# Designing a minibinder for a Synechococcus repeat protein

The target is a tetratricopeptide repeat family protein from unclassified Synechococcus.

Target sequence: MLMAGCQSKQPPTPANTSTPLVSSCLGDFRMRDLELMFERCDEAIEQTPNQADLHRDRALVLTLRGDQAKACEDVEVALSLLKQSKQPVDPMLQHELQVRQSTCKQSRTMAESD

Starting binder: MSERKRFLLEALRELRRILKRHEKIYAAAVAKMSPEEAEEFRKEAAKYMPRNRYLLRKLEEALEEEEEEE

In silico complex, binder last:
Amino acid sequence: MLMAGCQSKQPPTPANTSTPLVSSCLGDFRMRDLELMFERCDEAIEQTPNQADLHRDRALVLTLRGDQAKACEDVEVALSLLKQSKQPVDPMLQHELQVRQSTCKQSRTMAESD
Amino acid sequence: MSERKRFLLEALRELRRILKRHEKIYAAAVAKMSPEEAEEFRKEAAKYMPRNRYLLRKLEEALEEEEEEE
Repeated sequence: MLMAGCQSKQPPTPANTSTPLVSSCLGDFRMRDLELMFERCDEAIEQTPNQADLHRDRALVLTLRGDQAKACEDVEVALSLLKQSKQPVDPMLQHELQVRQSTCKQSRTMAESD
Repeated sequence: MSERKRFLLEALRELRRILKRHEKIYAAAVAKMSPEEAEEFRKEAAKYMPRNRYLLRKLEEALEEEEEEE
């Protein structure tokens, strides 16, 4: 059975229930896996583009990769998604994004003063 | 020294600021709640605060590893 079409050797799928300690697209966080984490978040956003927390998570990965401009774009997208949401907005996520937005404004100000 | 360390420090500063802001908001909100309301709010906050504290620990561990490789 070398080229089996059976599904008995399937790698374990990620649990349907993600732990509250780890984001759905960051997985088990490791600095050595930033490219894999980015690709995972990119795919997750492609599949569910209206989840603000995925954009929050991709922004962290982009900051760690040095792509702060793109991280800030994701912060603004996440804030816009919260504004459009018909469900109650999670105040903790909103405040987190507001802190990140403030950081983005600081970075833009420093770039302008050089 | 390395660009990776610099980006880690930027992310750490940001995440620490987020956690401090959340702790202040949580304390102020709980102070105005009944014990029943505070318990329910704590359960909702548990979805975000443990995640960010986990990330803080992982980033701090990564920073220590970068410093040990000197």

Every structure and binding outcome here is predicted by computation rather than measured in a laboratory.

## 1. Arg17 and His22

Q: Tell me plainly, does swapping the binder's Arg17 to Met and His22 to Met help or harm binding?

A: Neither, really, by prediction. The methionines still touch target Val99 and Met92 but give up hydrogen bonds to target Thr103 and the Met92 backbone, which suggests those bonds are dispensable. The starting design remains the current lead.

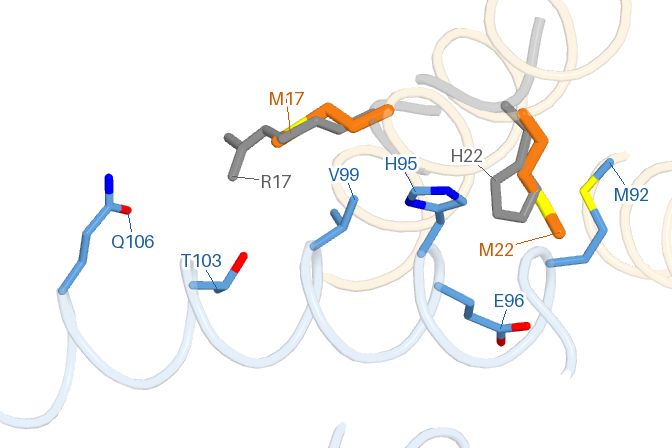
Arg17 to Met and His22 to Met near target Met92, Val99 and Thr103, with old side chains gray, new ones orange and target residues blue. Dashes in these pictures mark polar contacts in a single prediction; a bond that most other predictions lack is treated as absent in the text.

## 2. Met49

Q: True or false: with Met49 to Val, the binder no longer binds as well as the current lead.

A: False; predicted binding is about the same. Met49, on the binder's second helix, only grazes target Met92, and valine makes no lasting contact. Binder Glu14 also loses its packing against target Arg100. The swap is not kept.

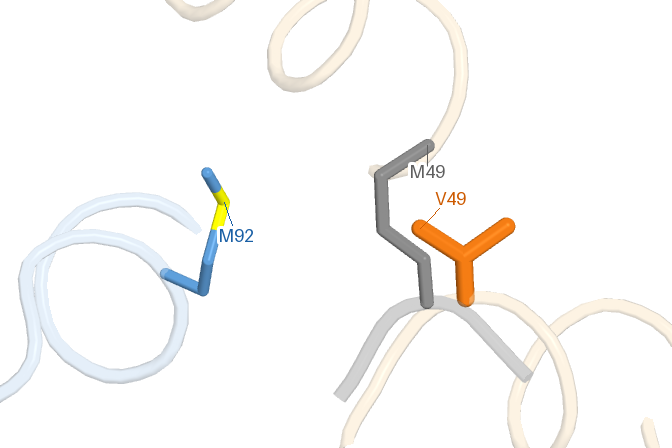
Met49 to Val beside target Met92.

## 3. Arg4, Tyr54 and Leu59

Q: Are Arg4 to Met, Tyr54 to Leu and Leu59 to Asp together likely to harm binding?

A: Yes, predicted binding is far worse, and the binder cannot be placed reliably. In the current lead, Arg4 touches target Met31, Tyr54 touches target Val22 and hydrogen-bonds to Asp28, and Leu59 rests against target Phe29 and Leu64. A charged aspartate in that greasy patch is a plausible culprit, though no swap is isolated.

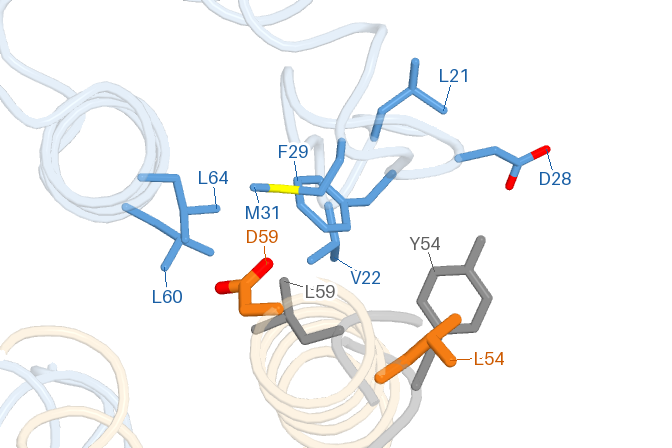
Tyr54 to Leu and Leu59 to Asp near target Asp28, Phe29 and Leu64.

## 4. Glu14 and Met49

Q: What happens if we go with Glu14 to Lys and Met49 to Trp?

A: Predicted binding gets much weaker, with no dependable model of the complex. Glu14, on the binder's first helix, normally forms a salt bridge with target Arg100 and a hydrogen bond to Thr103. Lysine would probably repel that arginine, although the bulky tryptophan may share the blame.

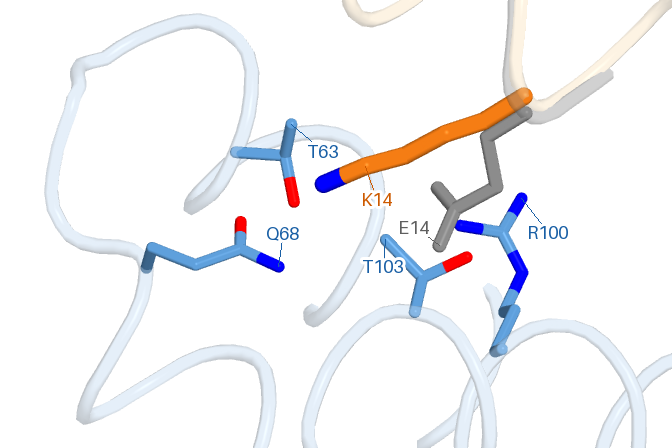
Glu14 to Lys, laid onto the earlier design's pose, near target Arg100 and Thr103.

## 5. Ile18 and Arg51

Q: Are Ile18 to Asn and Arg51 to Gln harmful or helpful to the complex?

A: Very harmful in the prediction, which finds no convincing arrangement. In the current lead, Ile18 nestles against target Glu96, Val99 and Arg100, while Arg51 pairs with target Asp57 despite the like charge of nearby Arg56. Losing the nonpolar packing, the salt bridge or both could explain the drop.

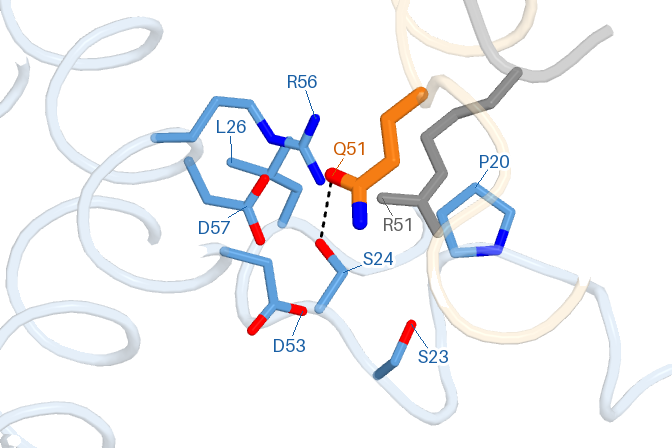
Arg51 to Gln near target Arg56 and Asp57.

## 6. Leu8

Q: Plainly, does Leu8 to Phe help or harm binding?

A: It harms predicted binding greatly, leaving the binder's placement uncertain. Leu8, on the first helix, lies against target Met31. Phenylalanine is also hydrophobic, so the trouble is probably its larger, rigid ring.

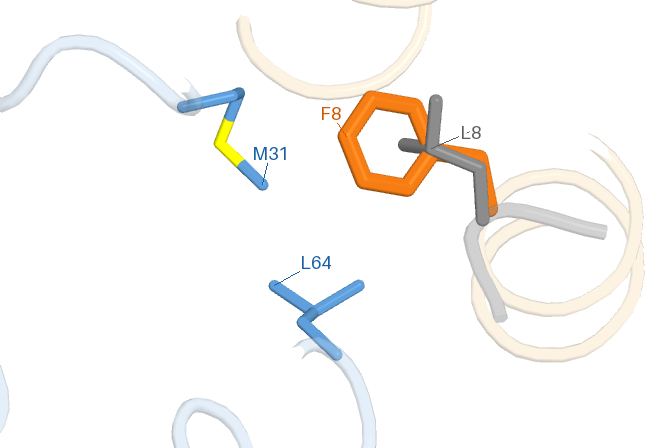
Leu8 to Phe near target Met31 and Leu64.

## 7. Ile25

Q: True or false: with Ile25 to Val, the binder binds less well than the current lead.

A: False; it is predicted to bind better and becomes the current lead. Ile25 touches target His95, whereas valine, one carbon smaller, meets both His95 and Met92. Binder Ile18 gains a backbone hydrogen bond to target His95, and binder Tyr26 reaches target Met92.

In exchange, binder Glu14 and Arg21 lose packing against target Arg100 and Val99, and binder His22 loses its hydrogen bond. The smaller side chain may let the first helix settle differently.

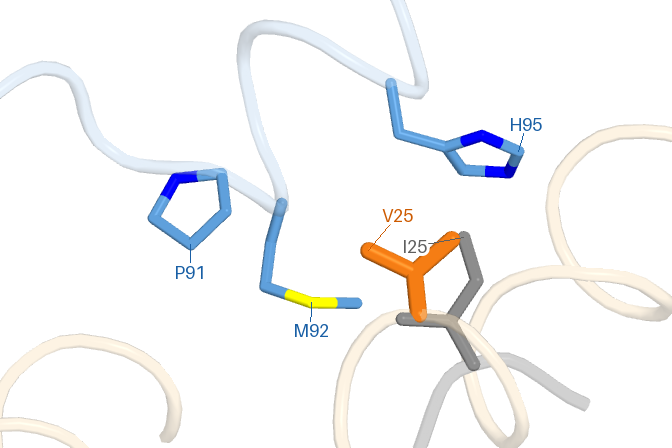
Ile25 to Val near target Pro91, Met92 and His95.

## 8. Glu10 and Asn52

Q: Are Glu10 to Ile and Asn52 to Lys likely to be harmful?

A: No, they are predicted to help, and both are carried forward. Glu10 has no stable partner, but isoleucine leans on target Thr63. Asn52 by now only brushes target Glu96, whereas lysine forms a salt bridge with it, despite nearby target Arg56 and Arg100. Either swap could supply the gain.

Among other shifts, binder Tyr48 gains a hydrogen bond to target Glu96, and binder Leu8 reaches target Leu64.

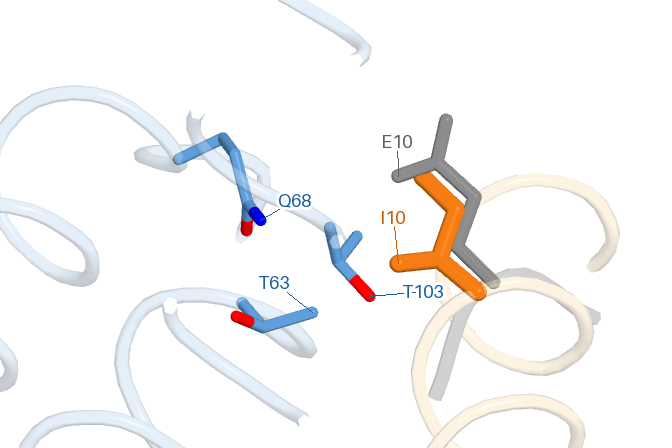
Glu10 to Ile near target Thr63, Gln68 and Thr103.

## 9. Leu8, Leu59 and Glu64

Q: What happens to binding with the binder's Leu8 to Met, Leu59 to Ile and Glu64 to Ala?

A: It is predicted to get much weaker. Positions 8 and 59 keep target Met31 and Phe29, respectively, but both lose target Leu64. Binder position 64 has no steady contact either way. The binder shifts, bringing its Leu12 and Leu15 onto the target while its Arg4 and Phe7 lose contacts. Leucine's shape may matter here, beyond its greasiness.

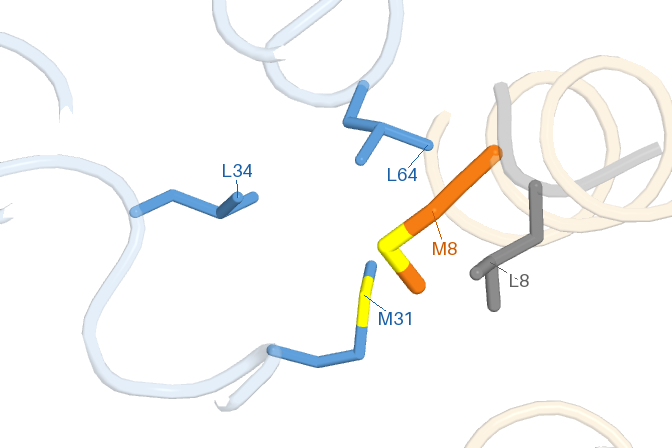
Leu8 to Met near target Met31, Leu34 and Leu64.

## 10. Ala29 and Lys58

Q: Are Ala29 to Leu and Lys58 to Phe harmful or helpful?

A: Strongly harmful, by prediction. Position 29 still touches target Pro91, and position 58 keeps target Phe29 while adding Arg30. However, binder Phe41 loses target Pro91, and binder Arg4 loses target Met31. The added bulk may displace other contacts.

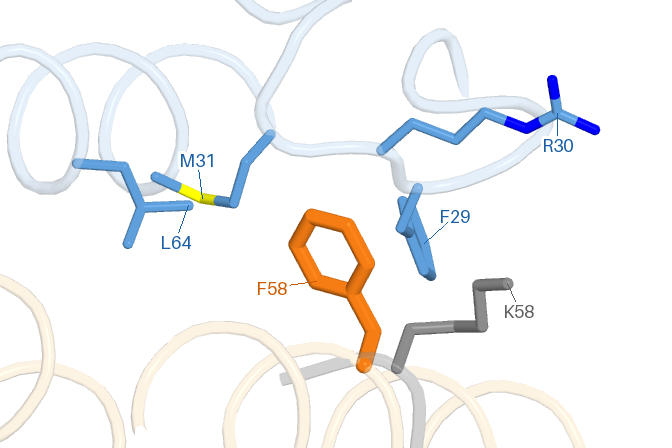
Lys58 to Phe near target Phe29 and Arg30.

## 11. His22

Q: Tell me plainly whether His22 to Leu helps or harms.

A: It harms predicted binding. Leucine keeps histidine's contact with target Met92 and adds His95, but binder Val25 and Ala29 lose target Met92 and Pro91, respectively. A local gain seems to cost packing farther along the helix.

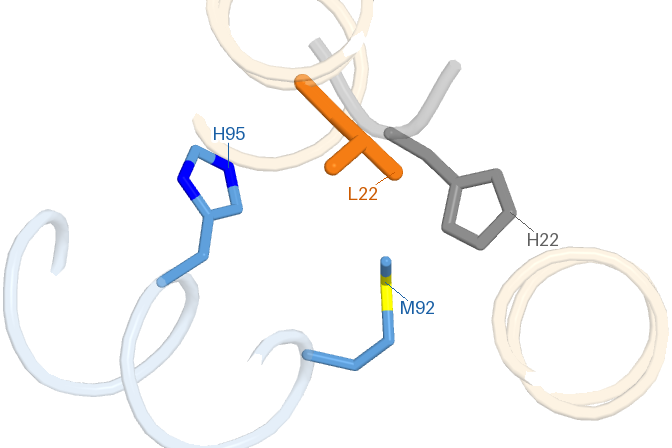
His22 to Leu beside target Met92 and His95.

## 12. Phe7, Met49 and Leu55

Q: True or false: with Phe7 to Asn, Met49 to Ile and Leu55 to Ile, binding falls below the current lead's.

A: False; predicted binding improves, and this variant becomes the current lead. Phe7 lies across target Leu64, Arg65 and Gly66, whereas the small, polar asparagine touches Leu64 and hydrogen-bonds to its backbone. Ile49 skims target Met92, and Ile55 keeps target Phe29 but gives up Leu60.

Binder Tyr54 also gains a hydrogen bond to the backbone of target Asp28. The new bonds may outweigh packing lost at binder Arg4, Leu8 and Arg21, but no single swap can take the credit.

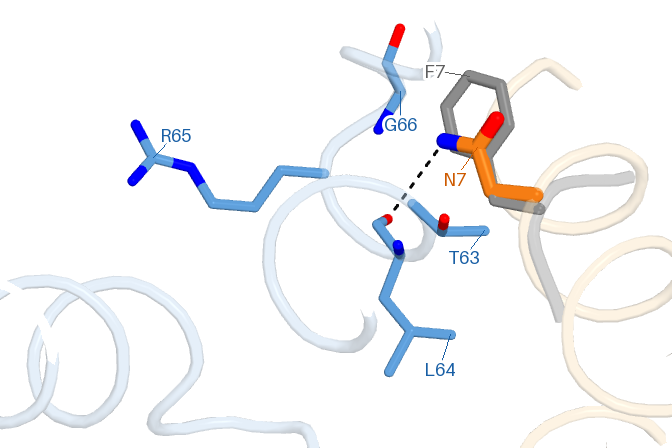
Phe7 to Asn near target Leu64, Arg65 and Gly66.

## 13. Ile10, Ile55 and Lys58

Q: Are Ile10 to Leu, Ile55 to Met and Lys58 to Phe likely to harm binding?

A: Yes, the prediction is worse. Position 10 adds target Gln68 to Thr63, position 55 keeps target Phe29, and position 58 spreads from target Phe29 onto Arg30 and Met31. These added contacts do not explain the decline. Phe58 has now appeared in two poorer variants, though never alone.

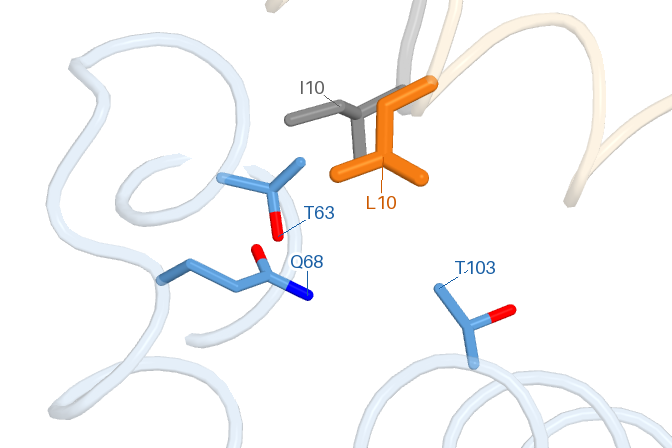
Ile10 to Leu near target Thr63 and Gln68.

## 14. His22 and Tyr26

Q: What happens if we go with His22 to Leu and Tyr26 to Ser?

A: Nothing much; predicted binding is roughly unchanged, so the current lead stays. Leucine rests on target His95, which histidine now only grazes, and serine drops tyrosine's faint contact with target Met92. Binder Leu8 and Val25 lose target Met31 and Met92, respectively. Leu22 was unfavorable earlier, so its effect seems to depend on its surroundings.

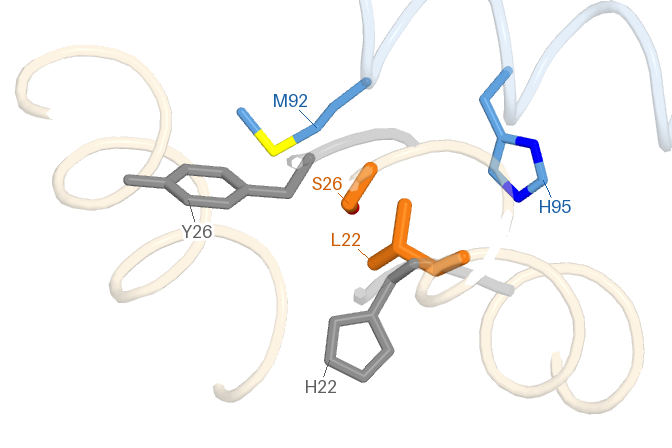
His22 to Leu and Tyr26 to Ser near target Met92 and His95.

## 15. Ala46

Q: Is Ala46 to Met harmful or helpful to the complex?

A: Neither; it is predicted to be roughly neutral and is not kept. This second-helix position makes no sustained contact with either side chain, which probably explains the indifference.

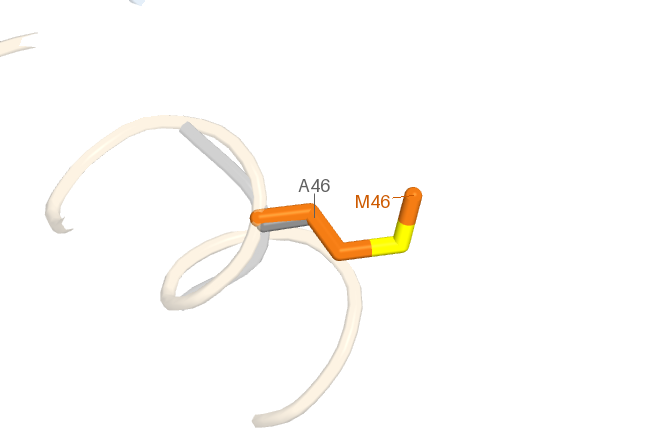
Ala46 to Met, with no target residue close enough to draw.

## 16. Tyr48

Q: Plainly, does Tyr48 to His help or harm?

A: Neither, really, in the prediction, and tyrosine stays. It touches target Met92 and hydrogen-bonds to Glu96, while histidine merely brushes target Val22. The contacts do not explain why this costs so little.

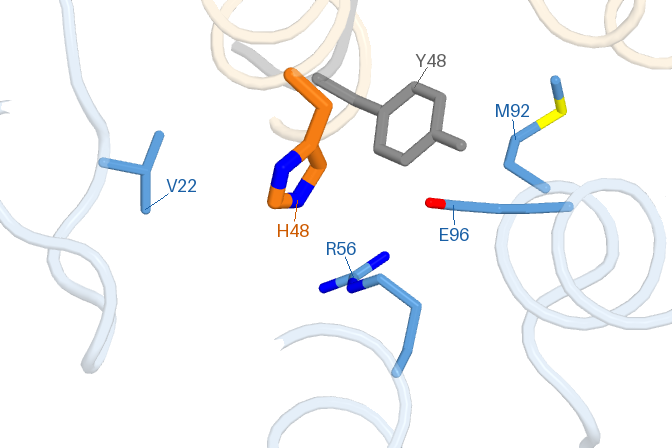
Tyr48 to His near target Val22, Met92 and Glu96.

## 17. Arg17, Arg51 and Tyr54

Q: True or false: with Arg17 to Thr, Arg51 to His and Tyr54 to Lys, the binder no longer matches the current lead.

A: False; it is expected to bind about as well, and the current lead stays. Position 17 keeps target Val99. Position 51 trades a hydrogen bond to the backbone of target Gly27 for packing against Val22. Lys54 replaces tyrosine's bond to the backbone of target Asp28 with a salt bridge to that residue. These exchanges may roughly balance.

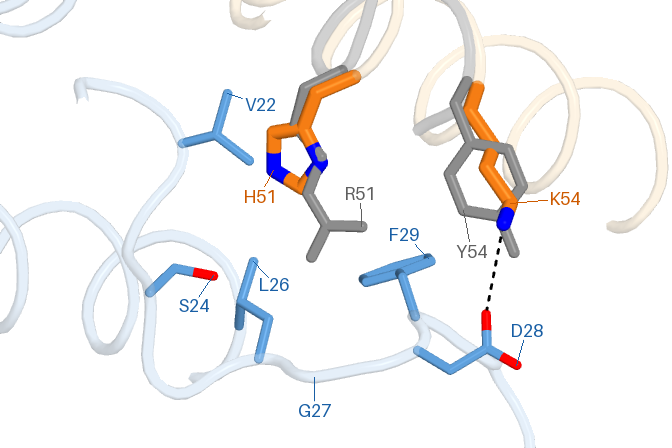
Arg51 to His and Tyr54 to Lys near target Val22, Gly27 and Asp28.

## What the target wants

The best design is variant 12, predicted to bind far better than the start, with a confidently modelled interface. It carries Phe7 to Asn, Glu10 to Ile, Ile25 to Val, Met49 to Ile, Asn52 to Lys and Leu55 to Ile.

Final binder: MSERKRNLLIALRELRRILKRHEKVYAAAVAKMSPEEAEEFRKEAAKYIPRKRYILRKLEEALEEEEEEE

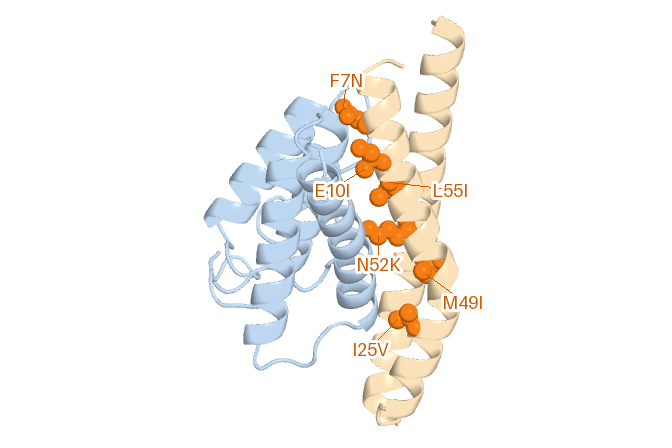
The final complex, with the target pale blue, the binder pale orange and side chains that differ from the start as orange spheres.

The predictions favor closely fitted nonpolar side chains on two patches. Binder Leu8, Ala11, Ile55, Leu59 and Ala62 cover target Phe29, Met31 and Leu64, with binder Ile10 on neighboring Thr63. Binder Ile18, Val25, Ala29 and Phe41 cover target Pro91, Met92, His95 and Val99.

Around these patches, the favored design pairs acidic Glu14 with target Arg100 and basic Lys52 with target Glu96, while binder Asn7 and Tyr54 hydrogen-bond to the target's backbone. Binder positions 17, 46 and 48 tolerate the swaps tried.

The predictions argue most directly against phenylalanine at binder position 8 and, depending on context, leucine at 22. Combined swaps also cast suspicion on a positive charge at 14, a polar residue at 18, replacing Leu59, and extra bulk at 29 or 58. On this target, they favor shape and charge that fit over simply adding contacts.